# Antibody substitutions against a Strongyloidea RmlD_sub_bind domain-containing protein

One lysine on a helix of our target meets both chains of the starting antibody, with a phenylalanine from the heavy chain (HC) against it and an aspartate from the light chain (LC) answering its charge. The target is an RmlD_sub_bind domain-containing protein from Strongyloidea, and the binder is an Fv. Every structure and binding effect we discuss is computed, and none is measured.

Here is the target: MTYFNEKGWENINARITLPLTFDLDQPRNLLSKIITYKEIFDLPVSISILPDCFRALLSLMEKRFGGTLNLVNPEPISLYEIVRVYKEIVDPSIDPKPIGTSSERGQTLLATKGNCALDTTLLESLEDIPKSMTSLRANFEKMRQM

And here is the starting Fv: VH: EVKLHQSGAELVNPGASVKISCKAPGYTSRVGFMEWVKQRPGHGLEWIGEINTRKLTTNYNEKFKDKATFTADTSSNTAYMQLSSLTSDDSAVYYCAKDFILYWGQGTTVTVSS VL: DIELTQSPSSMYASLGERVTITCKASQDIDLDLNWFQQKPGKSPKTLIYHTIGYQDGVPSRFSGSGSGQDYSLIISSLEFEDMGIYYCLQLLDLPYTFGGGTKLELK

Numbering runs sequentially along each chain, and antibody residues carry HC or LC. Our lysine is target Lys33. Broadly, HC covers target Leu24 to Tyr37, while CDR-L2 lies along the strand carrying target Glu39 and Phe41. Each design is built on, and compared with, the best so far, which we call the parent.

Design 1. We begin with HC phenylalanine 33 to asparagine in CDR-H1, LC tyrosine 54 to phenylalanine in CDR-L2 and LC leucine 92 to tyrosine in CDR-L3. Predicted binding is about the same. HC Asn33 gives up packing on target Asp25, Gln26 and Pro27. LC Phe54 keeps target Arg105 but loses Glu39 and Ile99, while the LC Tyr92 backbone hydrogen-bonds to target Arg28. Gains may offset losses, and the parent stays.

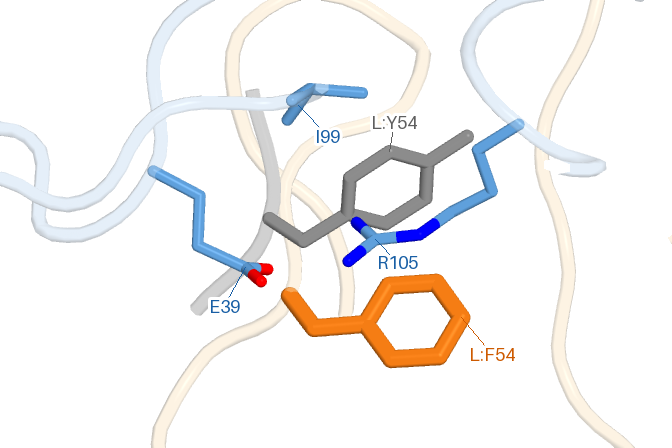
LC tyrosine 54 to phenylalanine, with the old side chain gray, the new one orange, and target Glu39, Ile99 and Arg105 blue. Dashes in these pictures mark polar contacts in a single prediction; the text goes by what most predictions agree on, which may be fewer bonds.

Design 2. Taken alone, LC leucine 92 to tyrosine leaves predicted binding much as it was. The leucine only grazes target Arg28 and Lys33, and the new backbone hydrogen bond to Arg28 apparently adds little.

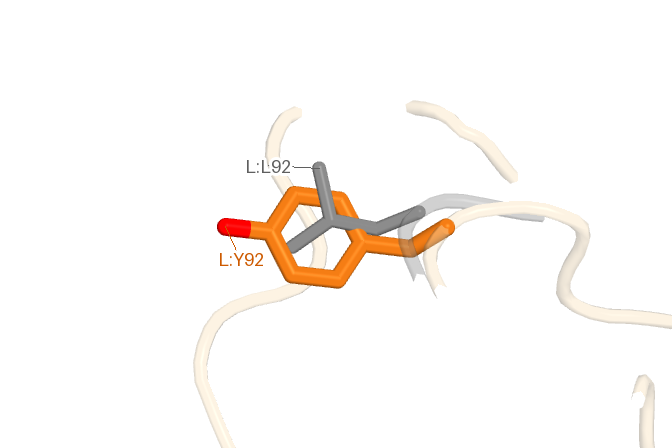
LC leucine 92 to tyrosine, with no target residue near enough to draw.

Design 3. Now combine HC valine 31 to phenylalanine in CDR-H1, LC isoleucine 52 to serine in CDR-L2 and LC aspartate 93 to serine in CDR-L3. This is a far poorer predicted binder, with no reliable model of the complex. In the parent, HC Val31 rests against target Ser32, Ile35 and Thr36, LC Ile52 against target Ile40, Phe41, Leu79 and Leu109, and LC Asp93 pairs with target Arg28. Crowding, lost hydrophobic packing or lost charge could each contribute.

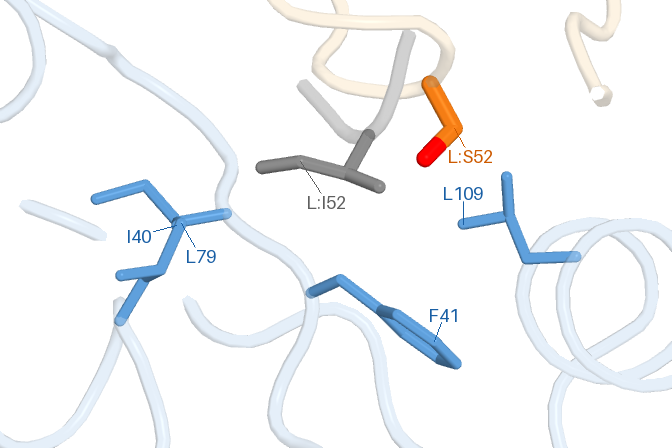
LC isoleucine 52 to serine, overlaid on the parent's pose, with target Ile40, Phe41, Leu79 and Leu109.

Design 4. With HC arginine 54 to histidine in CDR-H2, the Fv is predicted to bind more tightly. The arginine's salt bridge to target Asp25 disappears and the histidine finds no lasting partner, so local contacts do not explain the gain. Elsewhere, CDR-L2 loses two backbone pairings with the strand, while LC Leu31 reaches target Leu109 and Lys113, and LC Ile52 trades target Leu79 for Ile99. Perhaps the whole Fv settles differently. This becomes the parent.

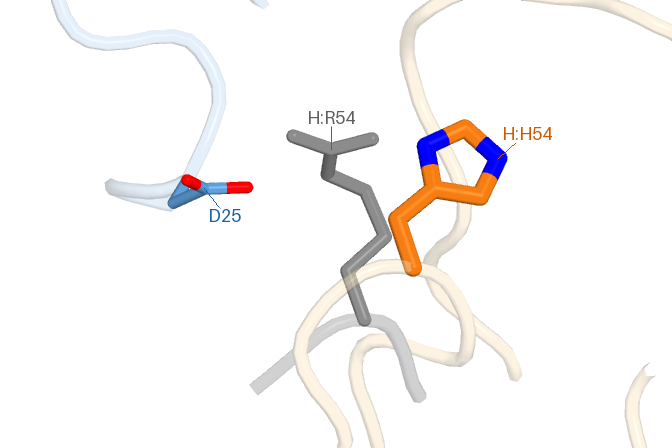
HC arginine 54 to histidine, beside target Asp25.

Design 5. LC tyrosine 54 to glutamine gives a better predicted binder. The backbone hydrogen bond to target Glu39 survives, the ring's contact with target Arg105 goes, and HC Arg30 picks up target Leu24. A flexible polar side chain may suit these charged surroundings better than a ring. We carry it forward alongside HC His54.

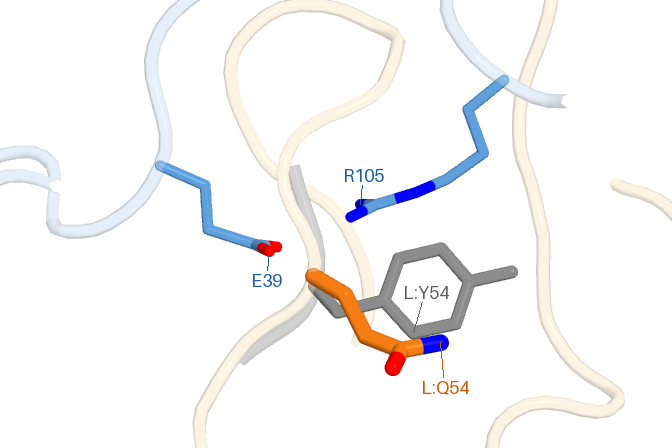
LC tyrosine 54 to glutamine, with target Glu39 and Arg105.

Design 6. LC tyrosine 96 to phenylalanine, in CDR-L3, makes little predicted difference. The tyrosine merely brushes target Pro27 and the phenylalanine holds no contact, so the hydroxyl seems dispensable.

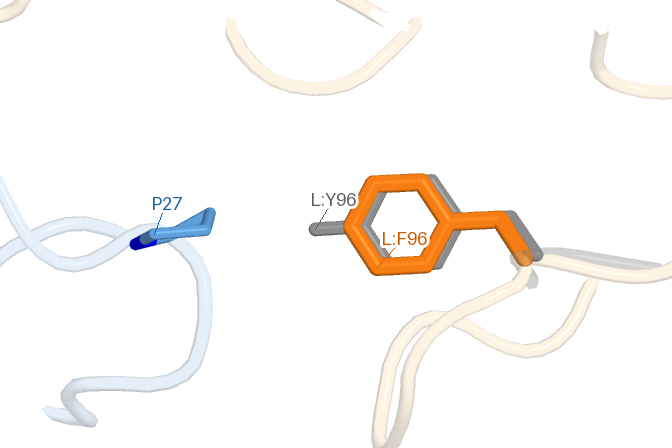
LC tyrosine 96 to phenylalanine, near target Pro27.

Design 7. Next come LC tyrosine 49 to tryptophan in the framework, with LC isoleucine 52 to leucine and LC aspartate 56 to lysine in CDR-L2. The Fv is predicted to bind much more weakly and cannot be placed with confidence. In the parent, LC Tyr49 lies against target Tyr37 and Glu39, LC Ile52 fits among target Phe41, Ile99 and Leu109, and LC Asp56 pairs with target Lys38. Altering size, branching and charge together plausibly disrupts this patch.

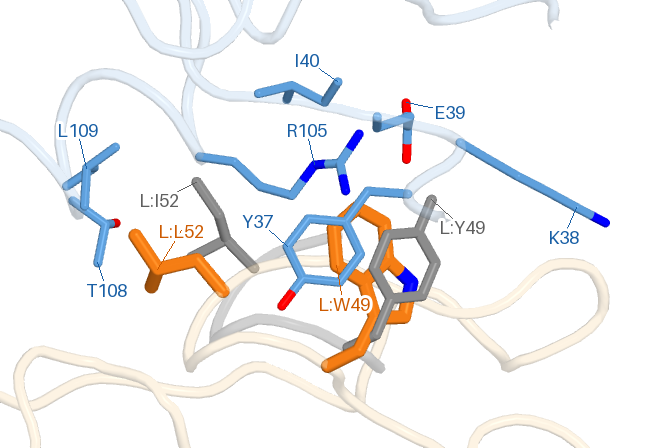
LC isoleucine 52 to leucine and LC tyrosine 49 to tryptophan, with target residues including Tyr37, Glu39 and Leu109.

Design 8. HC valine 31 to isoleucine, HC phenylalanine 100 to arginine in CDR-H3 and LC isoleucine 52 to glycine together make a far poorer predicted binder. HC Phe100 covers target Pro27, Ser32, Lys33 and Thr36; the arginine hydrogen-bonds to the Pro27 backbone but brings positive charge beside Lys33. LC Gly52 gives up the hydrophobic packing, and HC Ile31 exchanges target Thr36 for Ser32. Repulsion and a cavity are both plausible causes.

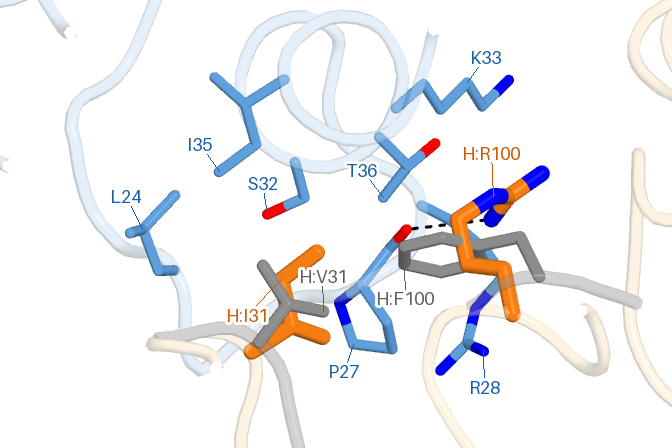
HC phenylalanine 100 to arginine and HC valine 31 to isoleucine, with target residues including Pro27, Lys33 and Ile35.

Design 9. After LC leucine 94 to glutamate in CDR-L3, predicted binding holds level. Either side chain leans on target Arg28, and the acid forms no salt bridge there. The parent is still design 5.

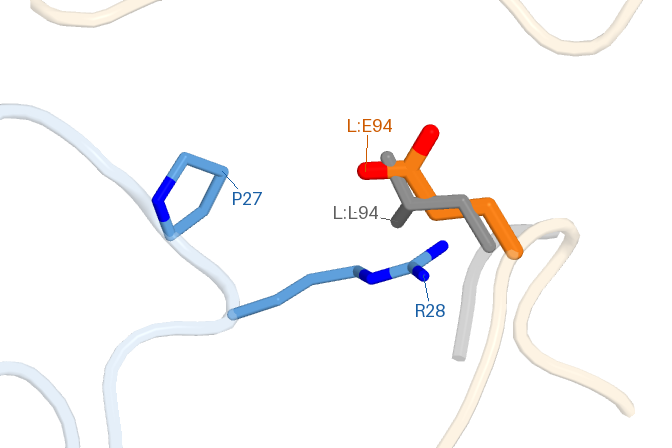
LC leucine 94 to glutamate, with target Pro27 and Arg28.

Design 10. Change LC glycine 53 to histidine, in CDR-L2, and the Fv is predicted to bind far more weakly. The glycine skims target Glu39, Ile99 and Arg105. Histidine gains packing on Ile99, but LC Leu31 loses target Leu109, and CDR-H1 loses contacts with target Leu24 and Gln26. The ring is probably too bulky and shifts the Fv.

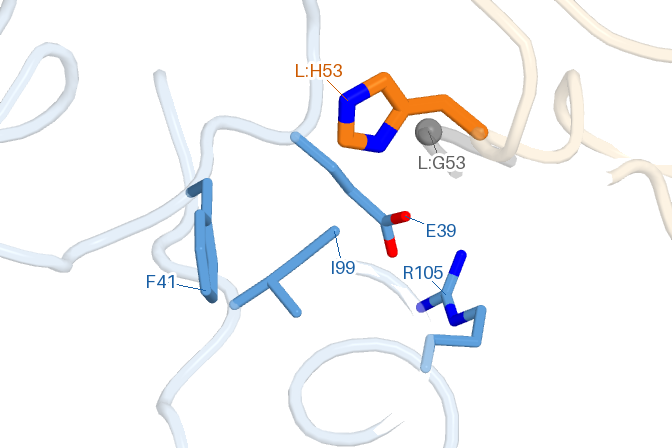
LC glycine 53 to histidine, among target Glu39, Phe41, Ile99 and Arg105.

Design 11. LC tyrosine 49 to glutamine yields a comparable predicted binder. Both residues touch target Tyr37 and hydrogen-bond to the target backbone, tyrosine at Lys38 and Glu39, glutamine at Thr36 and Lys38. The amide seems able to do much the same job.

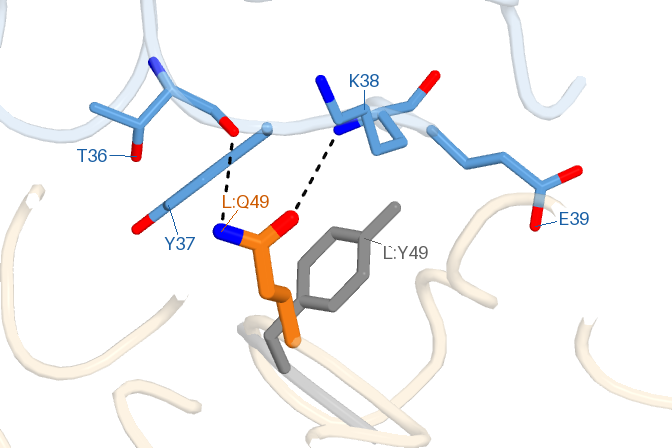
LC tyrosine 49 to glutamine, along target Thr36 to Glu39.

Design 12. With HC leucine 102 to lysine in CDR-H3, the prediction hardly moves. Packing against target Thr36 and Tyr37 gives way to a hydrogen bond with Thr36, apparently an even trade.

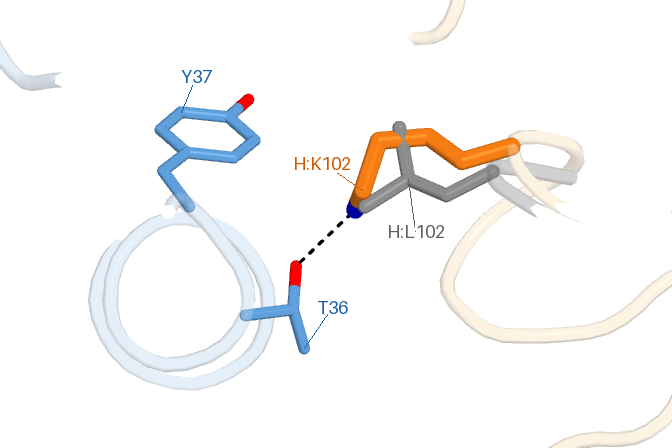
HC leucine 102 to lysine, with target Thr36 and Tyr37.

Design 13. LC aspartate 56 to lysine, now alone, is predicted to bind about as tightly as the parent. Its salt bridge to target Lys38 is lost at little apparent cost. That points to the other substitutions, or the combination, as the trouble in design 7.

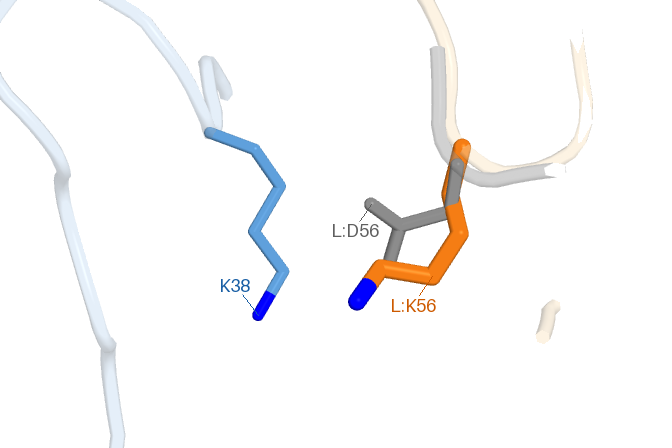
LC aspartate 56 to lysine, beside target Lys38.

Design 14. Consider HC glutamate 50 to arginine in CDR-H2, LC leucine 31 to alanine in CDR-L1 and LC aspartate 56 to asparagine. Predicted binding is much weaker. HC Arg50 leaves target Pro27 for the Asp25 backbone, LC Ala31 no longer reaches target Leu109 or Lys113, and LC Asn56 holds target Lys38 by a hydrogen bond instead of a salt bridge. Since LC position 56 tolerates charge reversal, the other two are likelier causes.

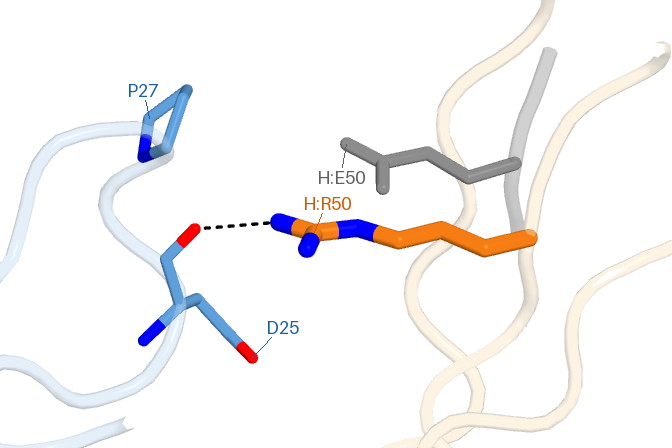
HC glutamate 50 to arginine, with target Asp25 and Pro27.

Design 15. HC arginine 30 to isoleucine and HC phenylalanine 33 to glycine, both in CDR-H1, join LC isoleucine 52 to glutamate. We get a far poorer predicted binder, without a trustworthy bound structure. The parent's HC packing on target Leu24 to Pro27 and Val90 is at risk, and an acid would face the hydrophobic patch around target Phe41. We cannot separate these effects.

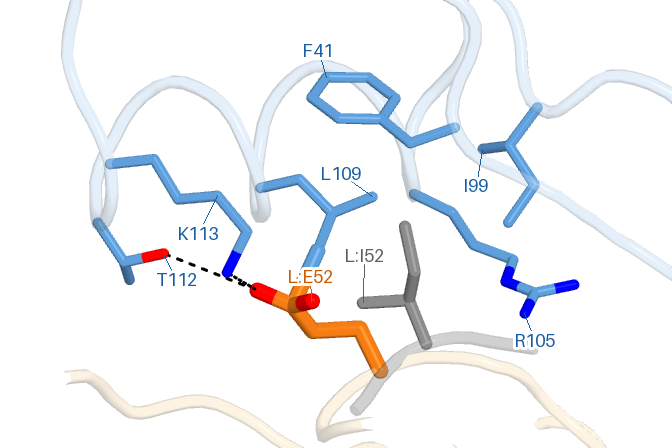
LC isoleucine 52 to glutamate, with target Phe41, Ile99, Arg105, Leu109, Thr112 and Lys113.

Design 16. Take LC glycine 53 to alanine with two CDR-L3 substitutions, LC proline 95 to threonine and LC tyrosine 96 to phenylalanine. This Fv is predicted to bind more tightly. LC Ala53 settles against target Glu39 and LC Phe96 against target Arg28, while LC position 95 still has no stable contact. Target Arg28 switches its salt bridge from LC Asp93 to HC Glu50 and hydrogen-bonds to the backbones of LC Asp93 and LC Leu94. Removing proline may let the loop adjust, though no single substitution can take the credit. All three enter the parent.

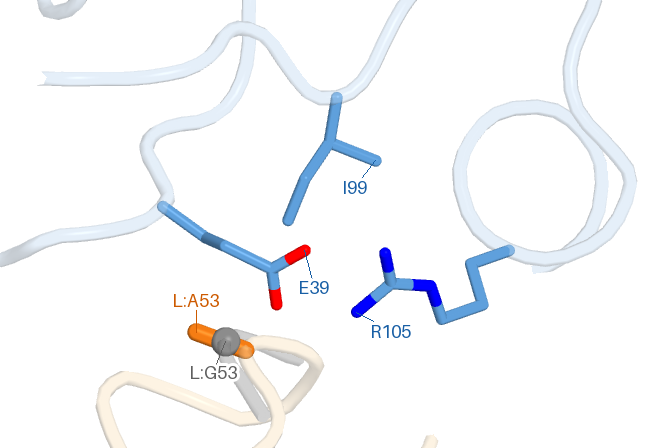
LC glycine 53 to alanine, with target Glu39, Ile99 and Arg105.

Design 17. HC phenylalanine 33 to glutamine leaves predicted binding essentially unchanged. Packing on target Asp25 to Pro27 vanishes, but HC Arg30 gains a salt bridge to target Asp91, which may compensate. The parent keeps its phenylalanine.

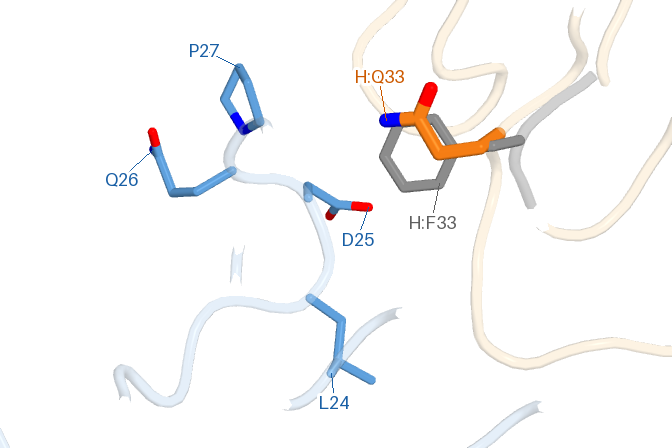
HC phenylalanine 33 to glutamine, along target Leu24 to Pro27.

The best overall is design 16, a far better predicted binder than the start, with a confidently modelled interface. It carries HC His54, LC Ala53, LC Gln54, LC Thr95 and LC Phe96.

Here is its sequence: VH: EVKLHQSGAELVNPGASVKISCKAPGYTSRVGFMEWVKQRPGHGLEWIGEINTHKLTTNYNEKFKDKATFTADTSSNTAYMQLSSLTSDDSAVYYCAKDFILYWGQGTTVTVSS VL: DIELTQSPSSMYASLGERVTITCKASQDIDLDLNWFQQKPGKSPKTLIYHTIAQQDGVPSRFSGSGSGQDYSLIISSLEFEDMGIYYCLQLLDLTFTFGGGTKLELK

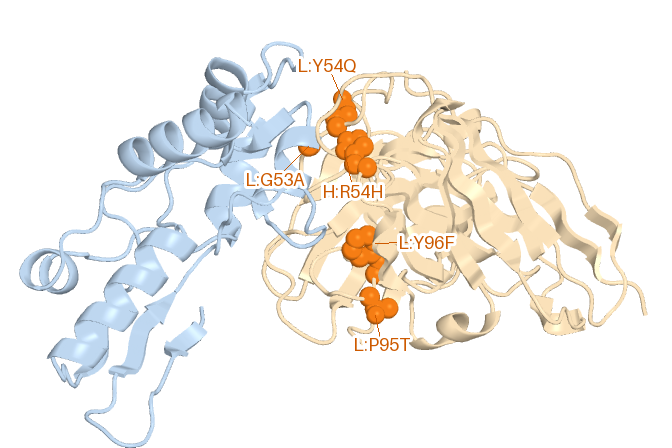
The final complex, with the target pale blue, the binder pale orange and substituted side chains as orange spheres.

So what does this target want? The predictions favor hydrophobic packing from LC Ile52 on target Phe41, Ile99 and Leu109, supported by LC Leu31. Every design replacing that isoleucine fares far worse, although none changes it alone. Next door, they favor a small residue at LC position 53 and glutamine at LC position 54. In the best model, target Lys33 sits with HC Phe100 and acidic LC Asp32, and target Arg28 with HC Glu50, LC Phe96 and the CDR-L3 backbone. Histidine is preferred to arginine at HC position 54.

The predictions leave some freedom at HC positions 33 and 102 and LC positions 56, 92 and 94, and accept tyrosine or glutamine at LC position 49. They argue against bulk at LC position 53 and, less certainly because other substitutions come along, against arginine at HC positions 50 and 100, near the target's own positive charges.